The target was a GIY-YIG nuclease family protein from an Omnitrophica bacterium.

Target sequence, possibly a single domain: MMWYVYLLRCGNGALYTGISIDVATRVQQHQAGKGSSYVRQHGAQDVVYSEPHRTKSEAMKRECEIKGWTRRKKLGLFGTRLVPSA

Starting nanobody, numbered sequentially along the chain: QVQLQESGGGLVQAGGSLRLSCAVSGSISSITLMGWYRQAPGKQREFVASILSSGSTSYRDSVKGRFTISRDNAKNTVYLQMNSLKPEDTAVYYCNAFVFGPDGSLGIGKYWGQGTQVTVSS

In silico complex, binder last:
Amino acid sequence: MMWYVYLLRCGNGALYTGISIDVATRVQQHQAGKGSSYVRQHGAQDVVYSEPHRTKSEAMKRECEIKGWTRRKKLGLFGTRLVPSA
Amino acid sequence: QVQLQESGGGLVQAGGSLRLSCAVSGSISSITLMGWYRQAPGKQREFVASILSSGSTSYRDSVKGRFTISRDNAKNTVYLQMNSLKPEDTAVYYCNAFVFGPDGSLGIGKYWGQGTQVTVSS
């Protein structure tokens, strides 16, 4: 059973970090306001990134690491351009 | 890849009904979560309704009981039945889909349609 670390983009543009074995169901929970208070306050928009982990413990450690990152560093997980420039 | 085409928008009087359709190119069975969002001029895009491949649905509170999301896998189409329409429902409505990759990864395919205008006159 795989655990996924995911990034959810919110209505204010912020990137929320979470884990789940079923990210689609978790996103619907966020849409229903049954996820985190932060996502409920700002609205769930879309999932922009996920990565698999073999255990919950590994996913939790990775989640904690990513939560400590700047927005720019999080954007580096799924985009190579943080600012449009040459 | 998946392409989404909305239709069914238009002008309707308050209290009226519309049914929006989102036609999916490719197999709808590969899409785990589909939904509808709306955006009025100068406002942020907001969630309206979503449906999982399991059939589980979720709604924005202000449309609950008035709108119904459904999917028809045989027709590769997702619908939004909008009843008891109010002027505040006026917006461009967008269909959205998430497609998961073979290894369970997310974000391989998130797709938006181009939108369909819904205008509710008082």

All structures and binding outcomes here came from computation, and none was measured in an experiment.

Step 1 applied T32→W/F100→A to the starting binder. T32, in CDR1, grazed target A24, and F100, in CDR3, grazed target V23 and A24. Computed binding went down sharply. The variant could not be placed reliably on the target, so neither the added bulk nor the lost ring could be singled out.

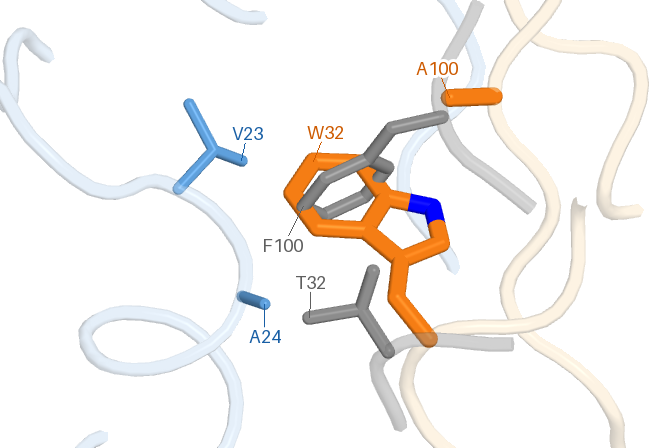
T32→W/F100→A beside target V23 and A24, with old side chains in gray, new ones in orange and target residues in blue. Here and below, any dashes link polar atoms that lie close in one sampled model; a bond that most other predictions lack is treated as absent in the text.

Step 2 tried F98→Q/D103→T in CDR3, where F98 rested against target strand residues D46 and V47, and D103 brushed target Y4. The variant was predicted to bind far more weakly. Its docking was uncertain. Trading an aromatic face for a polar amide beside valine was a plausible cause, though the two mutations were not separated.

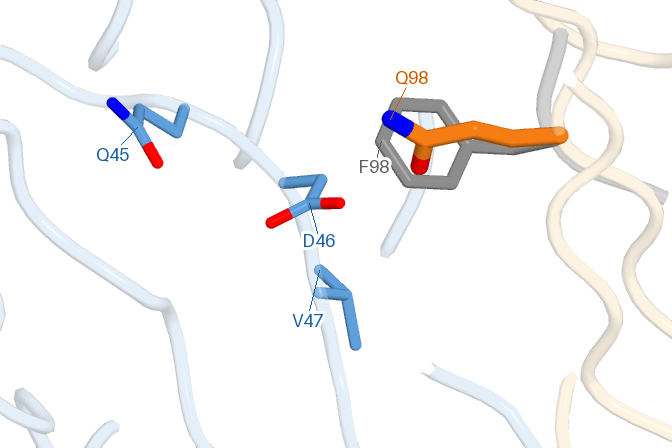
F98→Q with target Q45, D46 and V47.

Step 3 made V99→D/F100→P, also in CDR3. V99 had no lasting contact with the target, and F100 only skimmed target V23 and A24. Computed binding went up, and this design became the incumbent. Neither new residue held a contact, but binder F98 reached target V23, and hydrogen bonds formed from binder S58 to the target A32 backbone and from the binder F47 backbone to target Q45. Binder L106 lost its packing against target V47 and S50. The pair may have worked indirectly, by reshaping the loop.

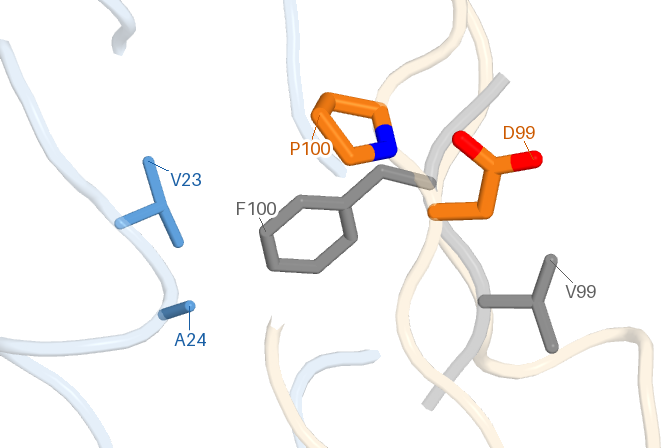
V99→D/F100→P near target V23 and A24.

In step 4, L33→W/F98→V replaced a CDR1 leucine lying against target A24 and V27, and the phenylalanine now covering target V23, A24 and V47. Computed binding went down steeply. No dependable complex emerged. Tryptophan may have crowded the target helix, or valine may have been too short to cover the hydrophobic patch.

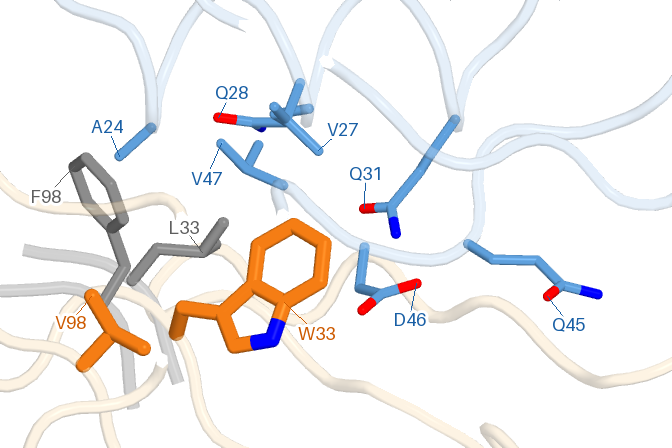
L33→W/F98→V with target A24, V27, Q28, Q31 and strand residues Q45 to V47.

Step 5 combined L52→Y/L106→E. L52, in CDR2, sat against A24, T25 and Q28 on the target helix, while L106, in CDR3, lightly touched target S50. This pair was predicted to bind much more weakly than the incumbent. The binder's position was unresolved, leaving both the larger ring and the new charge as suspects.

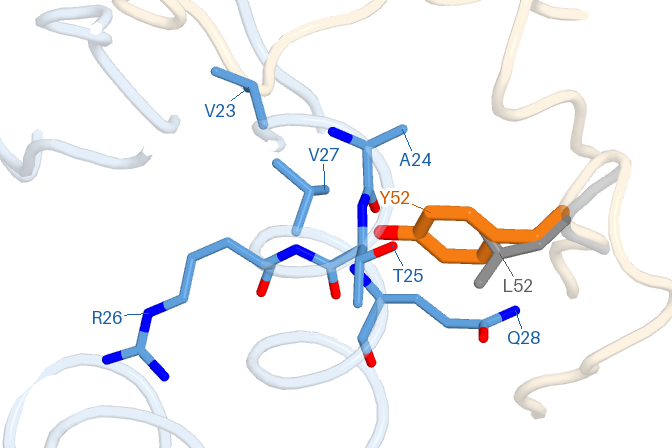
L52→Y, laid onto the earlier design's pose, with target residues V23 to Q28.

Step 6 made L52→R alone, changing the same leucine against target A24, T25 and Q28. Computed binding again went far down. There was no trustworthy placement to inspect, but together with the tyrosine variant the result suggested that this helix surface suited a compact nonpolar side chain better than a larger, more polar one.

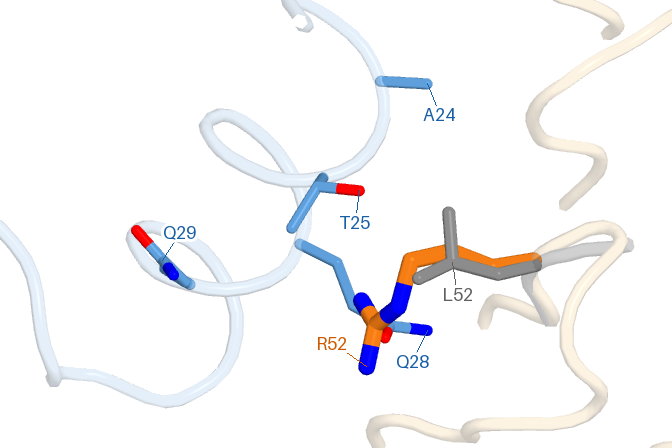
L52→R, overlaid on the earlier design's pose, with target A24, T25, Q28 and Q29.

Step 7 tested S58→R. This CDR2 serine touched target Q28 and hydrogen-bonded to the target A32 backbone. The mutant was predicted to bind far more weakly. Arginine lay against target Q28 and A32 without that bond, and brought its positive charge close to target K34. Binder Q44 gained a backbone partner in target G11, while binder F47 lost its bond to target Q45. Charge repulsion and the missing bonds probably both hurt.

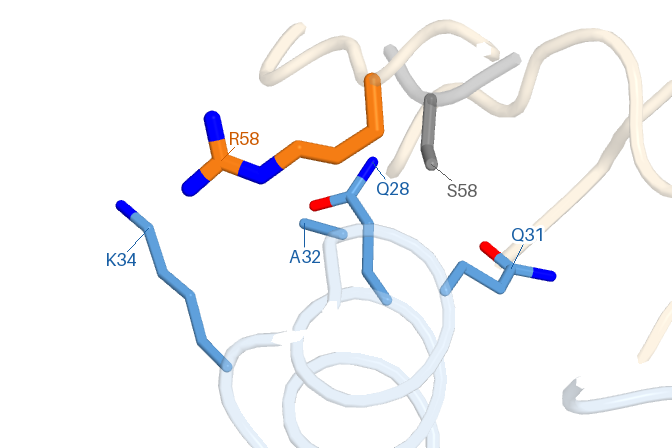
S58→R with target Q28, Q31, A32 and K34.

Step 8 introduced S50→D at a CDR2 serine that hydrogen-bonded to target Q28 and Q31, with its backbone also bonding to Q28. Computed binding went down by a wide margin. The model gave no reliable arrangement. Aspartate likely fitted poorly because it added bulk and charge between neutral amides and, unlike a hydroxyl, could not donate a hydrogen bond.

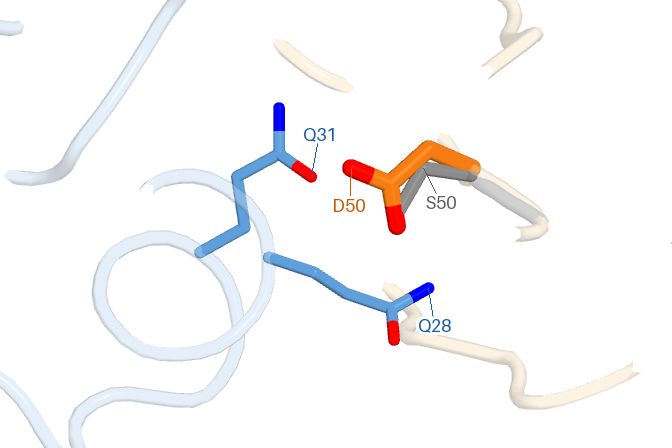
S50→D, placed on the earlier design's pose, with target Q28 and Q31.

Step 9 brought D103→N/G107→L to CDR3. D103 grazed target P52, and G107 had no regular target partner. The design was predicted to bind more tightly and took over as the incumbent. N103 still only grazed target P52, and L107 made no persistent contact, so the contacts did not explain the gain or show which mutation mattered.

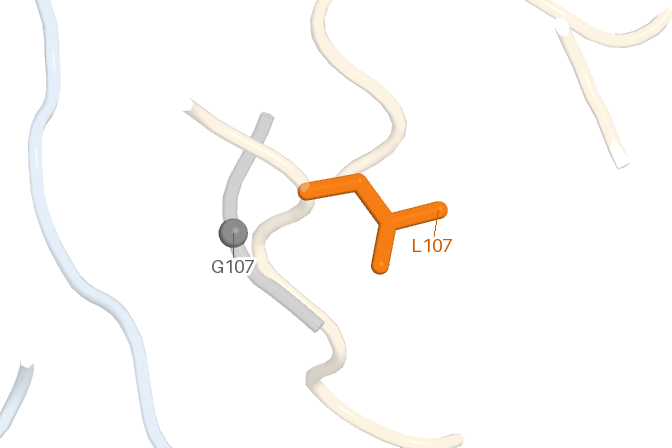
G107→L, with the old binder laid onto the new pose and no target residue close enough to draw.

Step 10 paired S58→N/G104→L. S58 still touched target Q28 and bonded to the target A32 backbone, and G104, in CDR3, brushed target Y4 and S50. Computed binding went down heavily. The binder shifted, N58 met target Q28 and A32 without the hydrogen bond, and L104 found no stable partner. Framework contacts with target R9 and D46 were lost. As with arginine, a longer side chain at binder position 58 may have fitted badly, but losing glycine's flexibility could also have mattered.

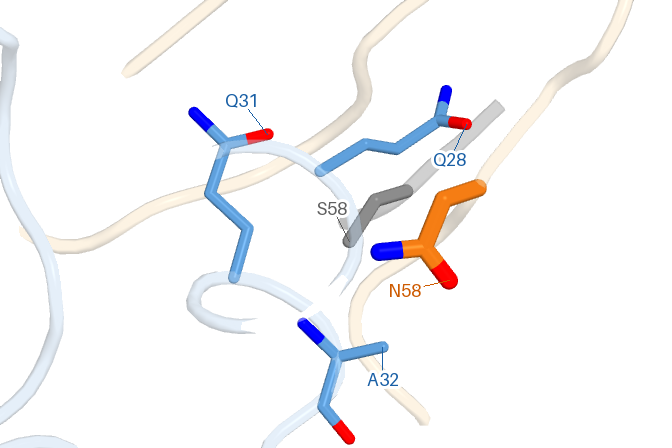
S58→N with target Q28, Q31 and A32.

Step 11 was P100→F, restoring the original residue in place of a proline that just reached target Y4. Computed binding went up, making this the incumbent. The binder moved, and F100 now settled onto target V23, A24 and V47. Binder G104 formed a backbone-to-backbone hydrogen bond with target A24, and binder S105 bonded to the target I21 backbone, although some contacts from binder L33, Y37 and R45 disappeared. The ring had been marginal at the start, so the intervening CDR3 mutations seemed to have let it reach this hydrophobic patch.

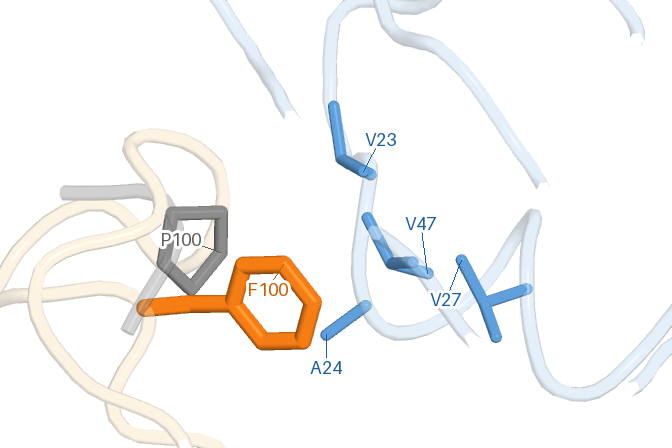
P100→F with target V23, A24, V27 and V47.

Step 12 examined P102→S, at a CDR3 proline with no consistent target contact. Computed binding was essentially unchanged, and the incumbent was kept. Serine also stayed clear of the target. Binder K110 no longer sat near the like-charged target R9, but this brought no evident benefit.

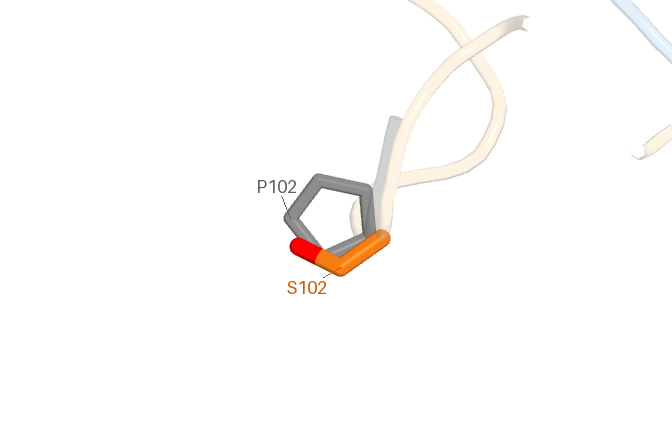
P102→S, with no target residue near enough to be drawn.

Step 13 made F98→L/L106→I. F98 lay against target D46 and V47, while L106 skimmed target Y4, S50 and P52. The variant was predicted to bind more weakly. I106 made firmer contact with target Y4 and P52, but L98 lost hold of the strand. The missing aromatic surface probably outweighed the new packing, though neither mutation was tried alone.

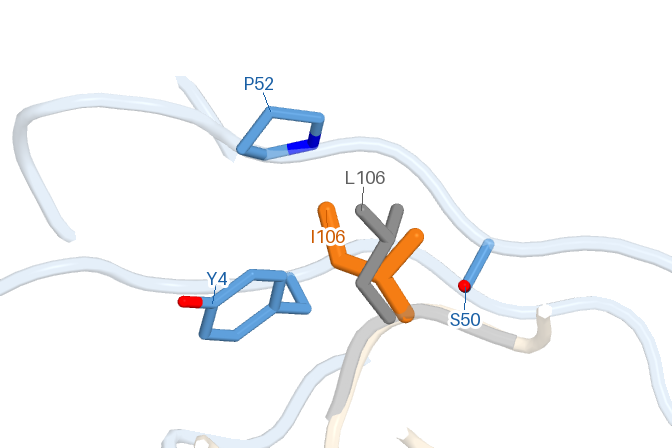
L106→I with target Y4, S50 and P52.

Step 14 tried L107→N. In the incumbent, this leucine had come to rest on target V47 and V48, with its backbone hydrogen-bonded to target S50. Computed binding went down markedly. Asparagine kept only a glancing contact with target S50, and new framework hydrogen bonds to target H42, A44 and Q45 did not compensate. A polar amide was presumably a poor cover for the valines.

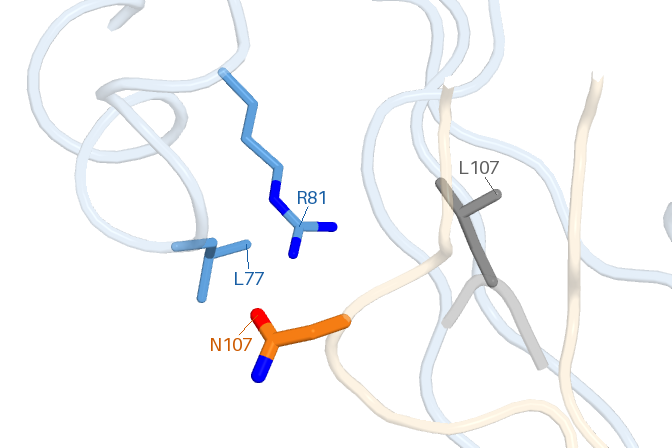
L107→N, with the old binder laid onto the new pose, and target L77 and R81.

In step 15, F100→E replaced the ring covering target V23, A24 and V47. The mutant was predicted to bind much more weakly. Glutamate made no lasting contact, and the bonds from binder G104 and S105 to the backbone of target I21, V23 and A24 vanished, although binder W112 gained one to target D46. The nonpolar patch offered a carboxylate no partner, and the ring had probably also held the neighboring loop in place.

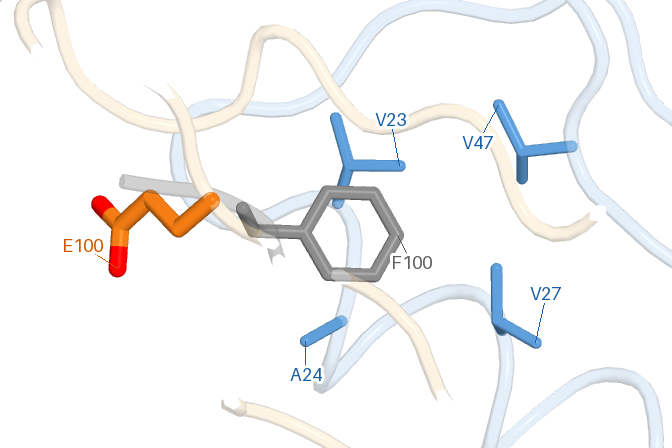
F100→E with target V23, A24, V27 and V47.

Step 16 made I31→G at a CDR1 position without a steady partner on the target. Computed binding went up, and the mutant became the incumbent. G31 just touched target A24, and binder L33 gained contact with target Q28. Binder K110 moved away from target R9, while binder Y37 lost its bond to the target Q45 backbone. Less bulk or more flexibility may have let CDR1 sit closer to the helix.

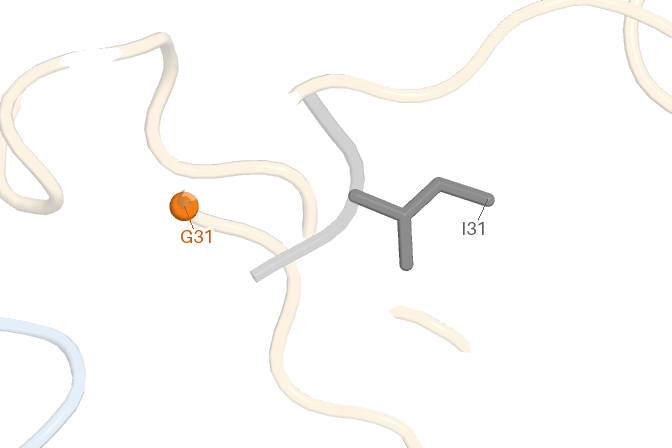
I31→G, with the old binder laid onto the new pose and no target residue within drawing range.

Step 17 combined S50→H/F98→L. Binder S50 hydrogen-bonded to target Q28 and Q31, and F98 leaned on target D46 and V47. Computed binding went down sharply. H50 touched target Q31 but made none of the serine's bonds, and L98 kept only target D46. Binder L52 lost target T25, and binder K110 lost its bond to the target V47 backbone and approached target R9 again. The loss was larger than in step 13, hinting that histidine added its own penalty, although the backgrounds differed.

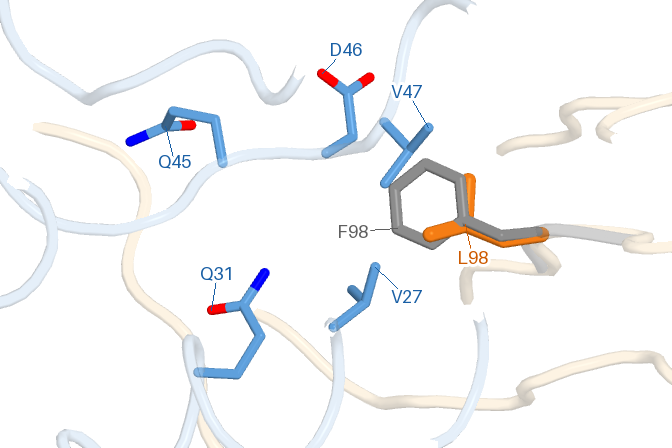
F98→L with target V27, Q31, Q45, D46 and V47.

Step 18 tested L107→F, where leucine covered target V47 and V48 and bonded through its backbone to target S50. Computed binding stayed about level, so the incumbent remained. Phenylalanine preserved those contacts and added target Y49, while binder Q44 touched target G11. Either large hydrophobic residue appeared to suit this strand.

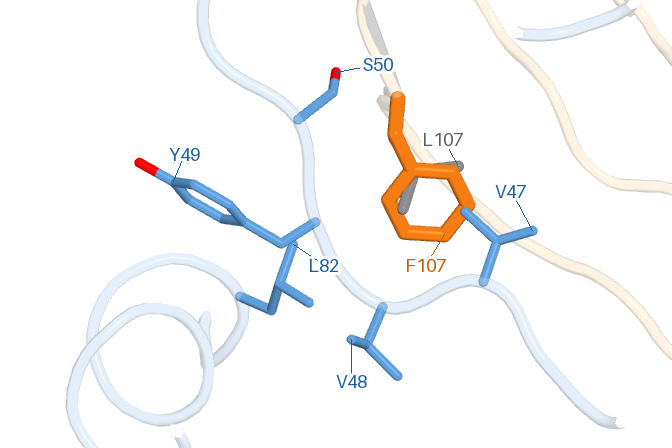
L107→F with target V47, V48, Y49, S50 and L82.

The best design was the incumbent from step 16, which carried I31→G/V99→D/D103→N/G107→L, with F100 restored. It had a confidently modelled interface and was predicted to bind far more tightly than the starting nanobody.

Final sequence: QVQLQESGGGLVQAGGSLRLSCAVSGSISSGTLMGWYRQAPGKQREFVASILSSGSTSYRDSVKGRFTISRDNAKNTVYLQMNSLKPEDTAVYYCNAFDFGPNGSLLIGKYWGQGTQVTVSS

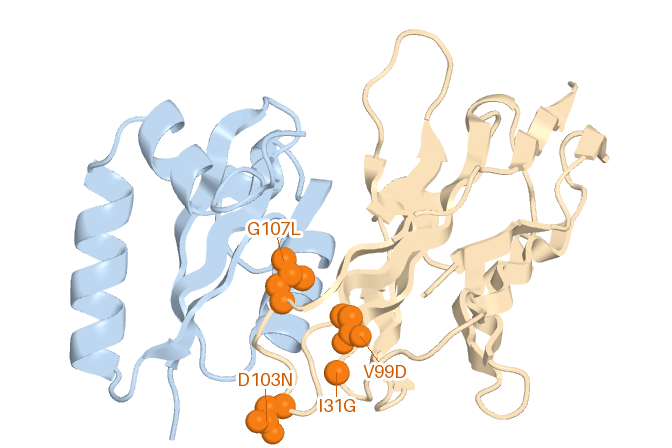
The whole final complex, with the target in pale blue, the binder in pale orange and the side chains that differ from the start as orange spheres.

Overall, the predictions favored hydrophobic cover for the target's nonpolar patches: binder F100 on target V23, A24 and V47, leucine or phenylalanine at binder position 107 on target V47 and V48, and binder L52 on target A24, T25 and Q28. They also supported binder F98 against target D46 and V47, and binder L33 against target V27 and Q28, although these were only ever changed alongside other mutations.

Around target Q28 and Q31, the predictions favored small, neutral hydroxyls at binder positions 50 and 58. Glycine was preferred to isoleucine at binder position 31, and its flexibility may also have helped at 104, whose backbone bonded to target V23 and A24. The final model further included hydrogen bonds from binder Y37 to target Q31, from binder S56 to target Q28 and from binder S105 to the target I21 and V23 backbone, plus a salt bridge from binder K110 to target D46, none of them tested by mutation. The changes to avoid, by these predictions, were charged or polar side chains on the hydrophobic patches, larger residues in place of binder S50 or S58, and positive charge beside target K34.